# Fitting a helical minibinder to the β-sheet of a DUF503 protein

The face of a β-sheet poses an awkward chemical problem. Most of its backbone hydrogen bonds are already made between strands, so a binder has to work largely with the side chains that project from it. On this target, a DUF503 domain-containing protein from the Terrabacteria group, these are a mixture of hydrocarbon and polar groups, which give up their surrounding water at very different costs.

Target sequence: MVIGVCTLELSLPAATSLKDKRQVIKSLMARLRNEFNISVAEVGAQDQKQWAVVGVACVSSDRDYAHGLLSHVVNWVQHNRLDCDLADYQVQIM

Starting minibinder, 65 residues: MSIKSEYDEFIANIFLAAFEDFAGQYDNKENIEQMERLLEVMKEHVEDYEWAKEKVKEILEKFKK

Folding the sequences together gives this model.
Amino acid sequence: MVIGVCTLELSLPAATSLKDKRQVIKSLMARLRNEFNISVAEVGAQDQKQWAVVGVACVSSDRDYAHGLLSHVVNWVQHNRLDCDLADYQVQIM
Amino acid sequence: MSIKSEYDEFIANIFLAAFEDFAGQYDNKENIEQMERLLEVMKEHVEDYEWAKEKVKEILEKFKK
Repeated sequence: MVIGVCTLELSLPAATSLKDKRQVIKSLMARLRNEFNISVAEVGAQDQKQWAVVGVACVSSDRDYAHGLLSHVVNWVQHNRLDCDLADYQVQIM
Repeated sequence: MSIKSEYDEFIANIFLAAFEDFAGQYDNKENIEQMERLLEVMKEHVEDYEWAKEKVKEILEKFKK
């Protein structure tokens, strides 16, 4: 059994308040849960209005499957019409 | 020390989110084994995991029948 972990560092240059940022991030996380069989949570920068770190986890018996799933997550975030930009990401298989 | 600690906190929070999702969606032996494996991996990455262990125990009690 392997555990895939991904951190998504997100920029929200149009956000004008913490409330605005949190609404955007909650919406993103809900959409990710709908599109993928993953666990997702906000894990950093919770008090910053133009920056967020979202964490993603998946569990698999196959290392290639876990990496592919997280690659699809990253690709989805990069190419969907979102109110945020993906500034950086990290993928780690454990 | 603070940079490493911050990353370990991210990893612990990601693992805890996975435990909560399994607890909310599944009530079977396979999920319990996966949660125990997640705890083992988390021990390797989090120096101070006692708060996470207590949280995992609370989640696991919800699966007890």

The structures and binding outcomes described here are all predictions, with no affinity measurements behind them. Each mutant is built on the current lead, the best design so far, and compared with it.

## 1. Y7A

Q: What does Y7A, in the binder's first helix, do?

A: Predicted affinity decreases. Binder Y7 hydrogen-bonds to target Q92, which alanine's methyl group cannot do. Losing that bond is a plausible cause, though the mutant cannot be reliably placed on the target.

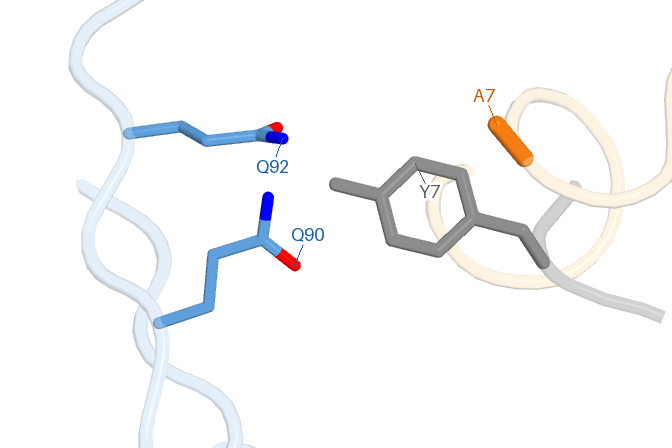
Y7A, with the old side chain in gray, the new one in orange, and target Q90 and Q92 in blue. Dashes in these pictures mark polar contacts in a single prediction; only those that persist from model to model count as bonds in the text.

## 2. A17L, D21H, H45E

Q: How do A17L and D21H in helix 1 fare alongside H45E in helix 2?

A: The mutant underperforms in silico. In the lead, A17 grazes target S39 and A41, D21 hydrogen-bonds to target S39, and H45 rests on target M94. Added bulk, a disturbed hydrogen bond or a charge beside methionine could each matter, but the mutant's position is too uncertain to tell.

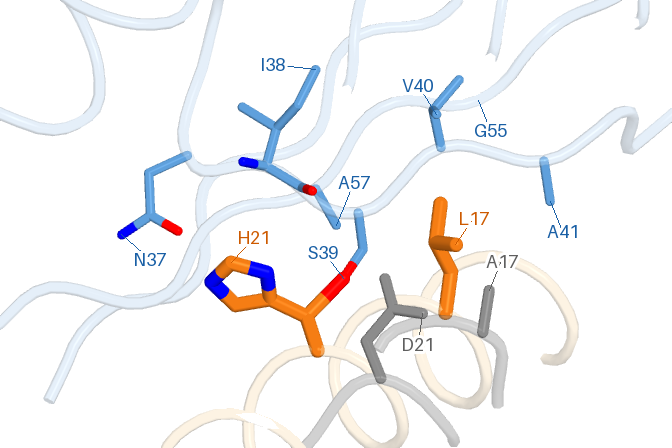
A17L and D21H near target S39, A41 and A57.

## 3. A18S, L38V, H45T

Q: What follows from combining A18S, L38V and H45T?

A: Predicted binding is reduced. Binder A18 lightly touches target S39 and A57, while L38 and H45 meet target I3 and M94, respectively. The shorter valine and threonine may not reach these partners, although no dependable complex emerges to confirm it.

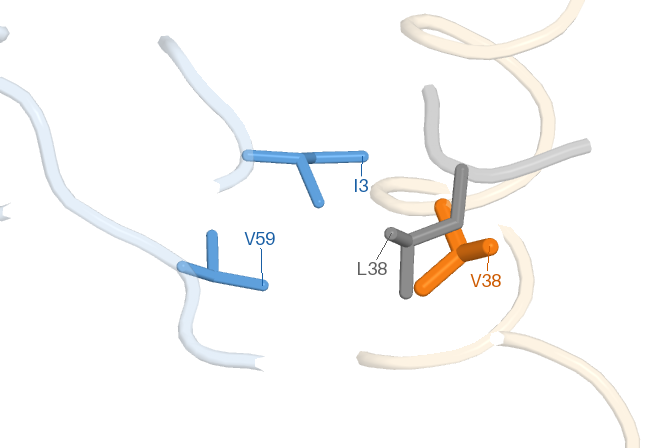
L38V with target I3 and V59.

## 4. F15Y

Q: What happens when F15Y adds a hydroxyl to helix 1?

A: The mutation is predicted to be damaging. Binder F15 lies against target I3, V5 and M94. The tyrosine's placement is unresolved, but these nonpolar side chains would probably offer its hydroxyl little in exchange for lost water.

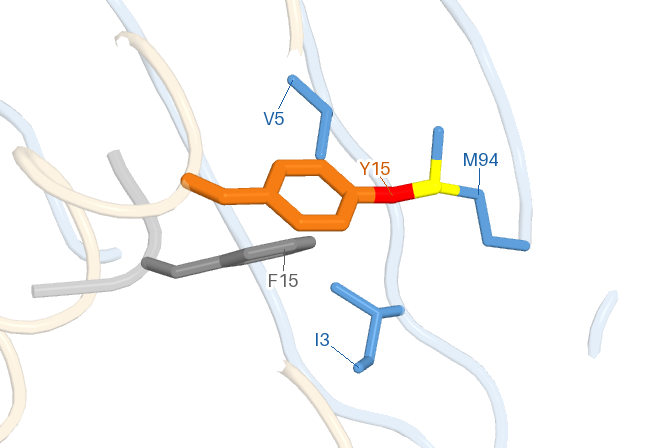
F15Y beside target I3, V5 and M94.

## 5. Y7R

Q: How does Y7R, a swap of ring for charged chain, compare?

A: By the model, this mutant is less likely to bind, so the starting design remains the current lead. Arginine could in principle replace the tyrosine's hydrogen bond to target Q92, but no trustworthy arrangement shows it doing so.

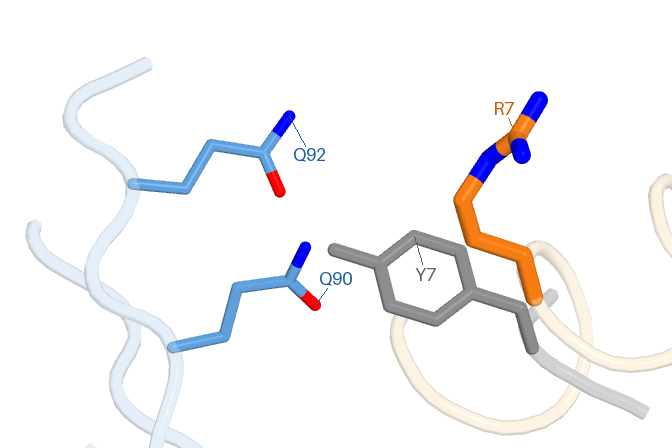
Y7R with target Q90 and Q92.

## 6. F10Y, F15L, F22Y

Q: What comes of replacing three helix 1 phenylalanines through F10Y, F15L and F22Y?

A: Predicted affinity increases greatly, and this mutant becomes the current lead. Binder Y10 keeps the old ring's contacts with target V43, G44 and V53 and adds T7. L15 only brushes target I3 and V5, where F15 pressed on both and on M94. Y22, like F22, meets target V59.

Elsewhere, binder Y7 gains target T7, and binder R37 gains target I3 and a hydrogen bond to the M1 backbone. The smaller residue at 15 may let both helices settle differently, but no single mutation can take the credit.

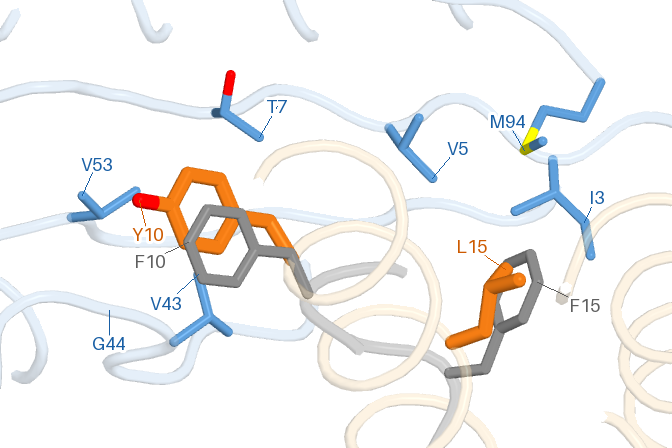
F10Y and F15L among target I3, V5, T7, V43, G44, V53 and M94.

## 7. L38A

Q: What is the effect of trimming a helix 2 side chain with L38A?

A: Predicted binding is sharply reduced. Binder L38 covers target I3, and with alanine the model finds no convincing way to dock. The leucine probably supplies hydrophobic bulk that helps seat this helix.

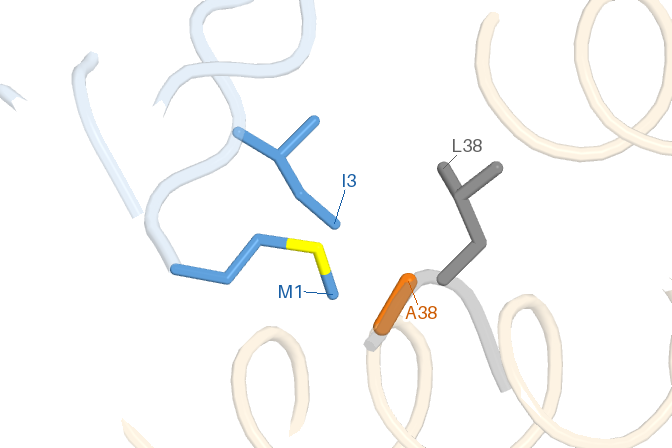
L38A near target M1 and I3.

## 8. R37F

Q: What does the neighbouring mutation R37F do?

A: It outperforms the lead in silico and is carried forward. Binder R37 touches target M1 and I3 and hydrogen-bonds to the backbones of M1 and M94. F37 gives up those bonds but spreads across target M1, V2, I3 and V59, while binder L38 loses its contact with I3. Covering this nonpolar patch with a ring appears to be worth more than the polar bonds.

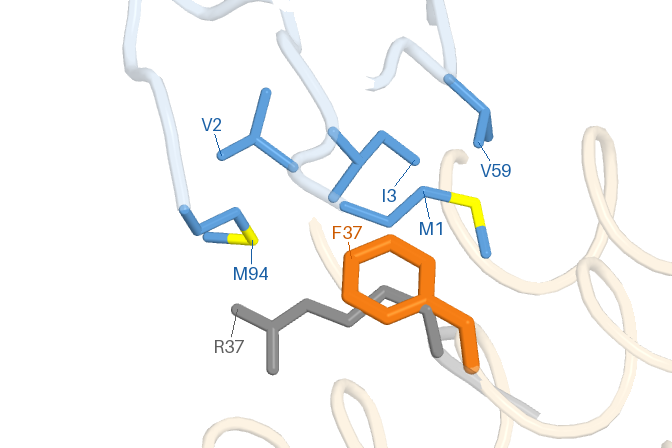
R37F with target M1, V2, I3, V59 and M94.

## 9. E33Q, F37W, L38R

Q: How does helix 2 respond to E33Q, F37W and L38R?

A: The combination is predicted to be severely damaging, and its bound geometry is uncertain. In the lead, E33 skims target M1, F37 covers its patch and L38 now leans on target V59. A charge at 38 or an oversized ring at 37 could be responsible.

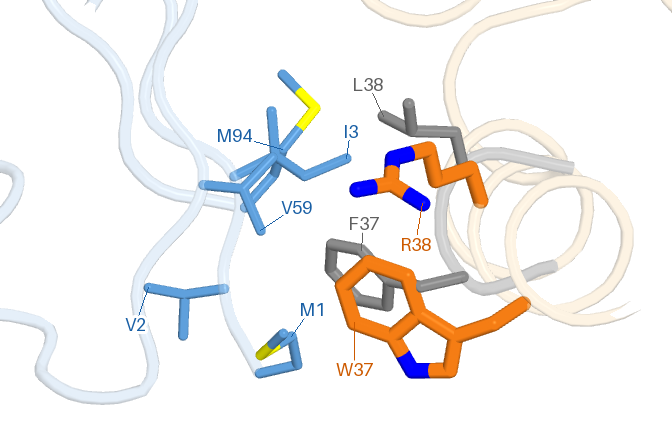
F37W and L38R near target M1, I3 and V59.

## 10. F37Y

Q: What difference does the hydroxyl of F37Y make?

A: Predicted binding is essentially unchanged, and the lead keeps F37. Tyrosine retains the contacts with target M1, V2, I3 and V59 and adds hydrogen bonds to the M1 and I3 backbones. These may only repay the cost of taking the hydroxyl out of water.

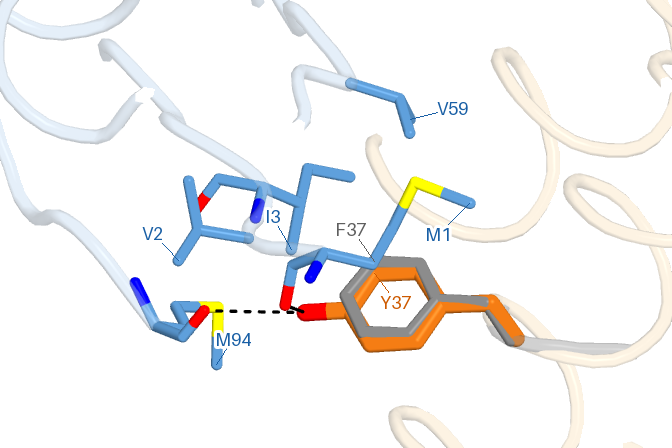
F37Y with target M1, V2, I3 and V59.

## 11. L15W

Q: How does L15W, a larger side chain in helix 1, fare?

A: Predicted affinity decreases steeply. Binder L15 sits against target I3, whereas tryptophan finds no consistent partner, and binder V41 loses target M94. The bulky indole may disturb how the two helices lie on the sheet.

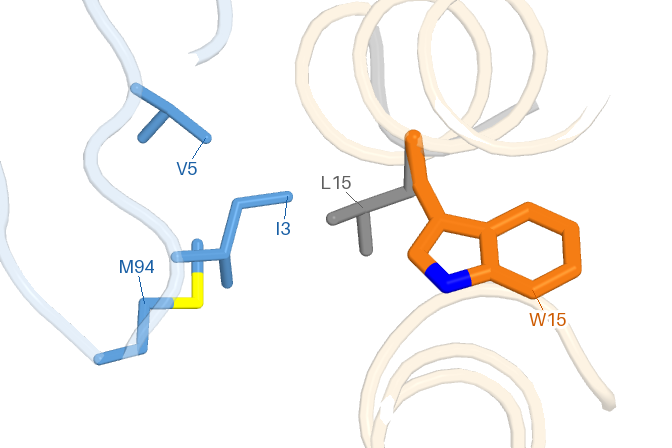
L15W beside target I3, V5 and M94.

## 12. Y10Q

Q: What happens when Y10Q exchanges a helix 1 ring for an amide?

A: The mutation is predicted to be tolerated, with no clear gain, so Y10 stays. Tyrosine contacts target T7, V43, G44 and V53, while glutamine keeps only V43. The contacts do not explain why so much can be lost at so little cost.

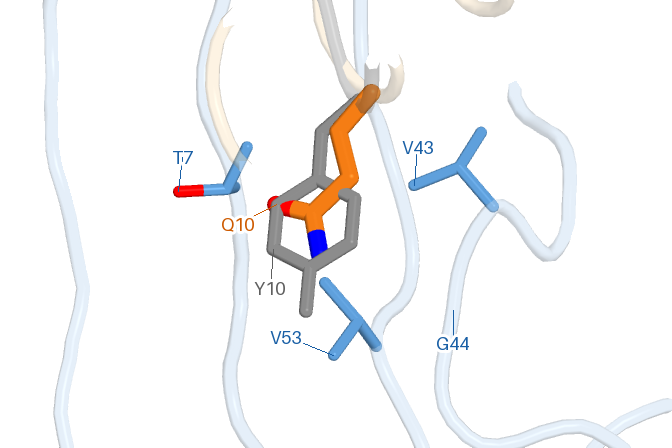
Y10Q with target T7, V43, G44 and V53.

## 13. Q34I

Q: What does Q34I do in helix 2?

A: Predicted binding is improved, making this the current lead. Binder Q34 lies against target M1, whereas I34 meets target V59. Branched hydrocarbon against valine probably buries surface more favorably than a polar amide against methionine.

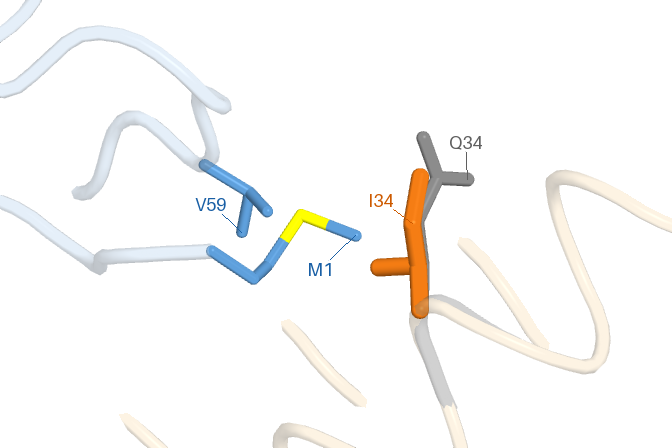
Q34I with target M1 and V59.

## 14. L15W, D21W, F37W

Q: What results from three tryptophans, L15W, D21W and F37W?

A: The mutant underperforms badly in silico. Binder L15 contacts target I3 and M94 in the lead, but W15 merely grazes I3. W21 loses the aspartate's hydrogen bond to target S39 and hardly touches it. W37 keeps target M1, V2 and I3 but loses V59, and binder V41 parts from target I3 and M94. The combined bulk may prevent a close fit.

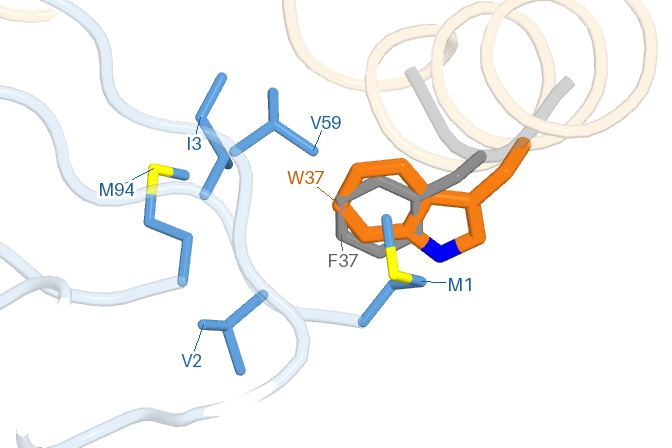
F37W near target M1, V2, I3 and V59.

## 15. I14K, A18V, I34R

Q: How do I14K, A18V and I34R perform together?

A: By the model, the mutant is far less likely to bind, and it has no well-defined position. In the lead, I14 lies over target V5, G55 and A57, A18 brushes target I3, S39 and A57, and I34 meets target V59. Charges on these nonpolar surfaces are a likely problem, though valine might also crowd the interface.

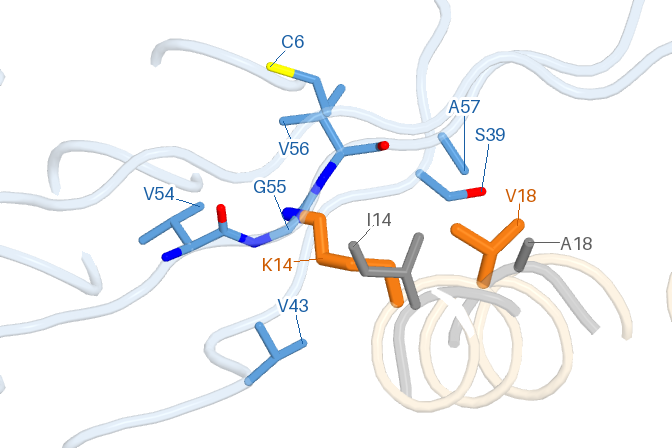
I14K and A18V, with the mutant overlaid on the earlier design's pose, near target S39, V43, G55 and A57.

## 16. Y7R

Q: What does Y7R do in the current lead?

A: Predicted affinity decreases here too. Binder Y7 rests on target T7 and Q90 and hydrogen-bonds to Q92. Arginine contacts and hydrogen-bonds to target Q90 alone. Together with Y7A, this suggests that the position suits a ring with a polar tip.

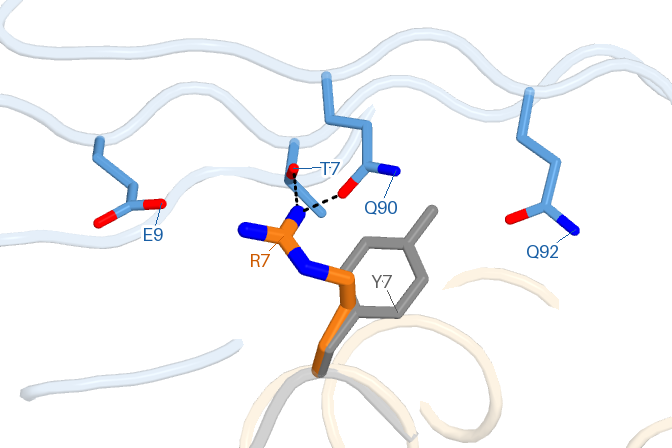
Y7R among target T7, E9, Q90 and Q92.

## 17. N13Q, Y22F, F37R

Q: What is the net effect of N13Q, Y22F and F37R?

A: Predicted binding is greatly reduced. Binder Q13 keeps the asparagine's contact with target V43. F22 engages target S39, A57, C58 and V59, where Y22 now only skims V59. R37 holds target I3 and hydrogen-bonds to the M94 backbone, but gives up M1, V2 and V59.

Binder L38 regains target I3, while binder Y10, I14 and L15 lose target G44, A57 and I3, respectively. Mutant 8 makes F37R a suspect, though it is not isolated here.

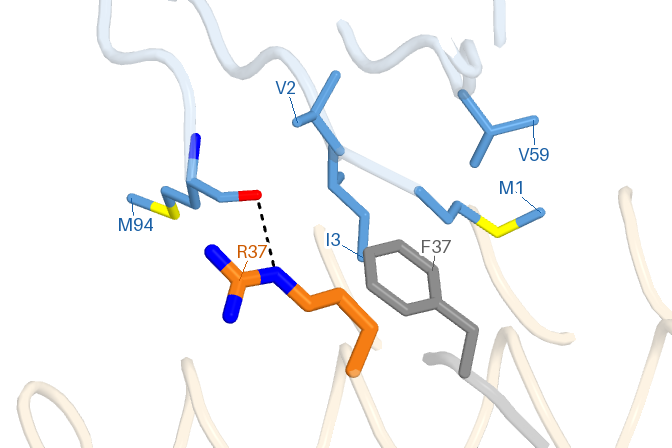
F37R with target M1, V2, I3, V59 and M94.

## 18. F37L

Q: How does F37L, aliphatic in place of aromatic, compare?

A: It is predicted to be strongly damaging. Leucine retains target M1 and I3 but loses V2 and V59, and binder L38's renewed contact with target I3 does not compensate. Hydrophobicity alone seems insufficient without the ring's reach and flat shape.

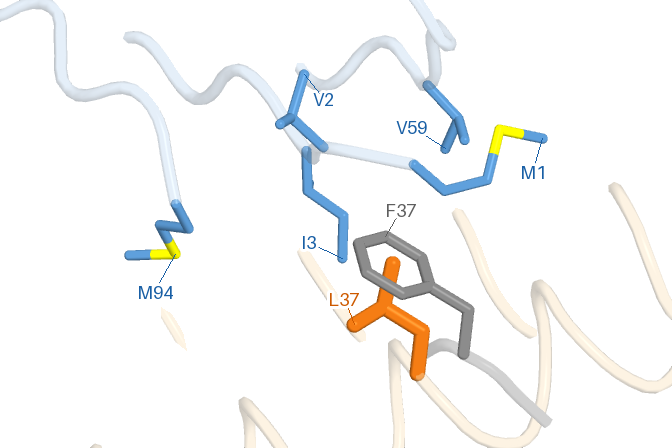
F37L with target M1, V2, I3 and V59.

## What this target wants from a binder

The best design of the series is mutant 13, which carries F10Y, F15L, F22Y, Q34I and R37F. It far outperforms the start in silico, and its interface is modelled with confidence.

Final sequence: MSIKSEYDEYIANILLAAFEDYAGQYDNKENIEIMEFLLEVMKEHVEDYEWAKEKVKEILEKFKK

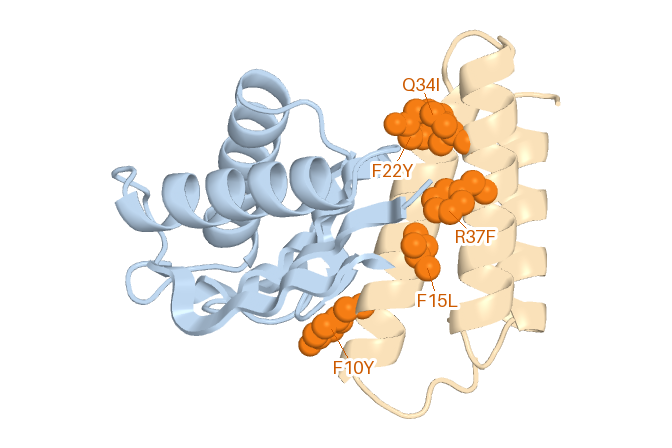
The whole final complex, with the target pale blue, the binder pale orange and side chains that differ from the start as orange spheres.

The predictions favor a closely fitted hydrophobic face. In binder helix 2, that means phenylalanine or tyrosine at 37 over target M1, V2, I3 and V59, and isoleucine at 34 beside target V59. Leucine is worth keeping at 38, although its direct contacts vary between leads. Binder V41 and H45 cover target M94.

In helix 1, the favored design lays I11, I14 and L15 across the nonpolar stretch around target I3, V5, A57 and M94. Hydrogen bonds flank them, from binder Y7 to target Q92 and from binder D21 to target S39. Single mutations support tyrosine at 7, whereas position 10 accepts either tyrosine or glutamine. The case for I11, I14, D21, V41 and H45 rests only on contacts or combined mutations.

The predictions argue against tyrosine or tryptophan at binder position 15, alanine or arginine at 7, leucine or arginine at 37, and alanine at 38. Less directly, they also disfavor positive charges at 14, 34 and 38. On this sheet, they tend to reward nonpolar side chains of the right shape over extra bulk or extra hydrogen bonds.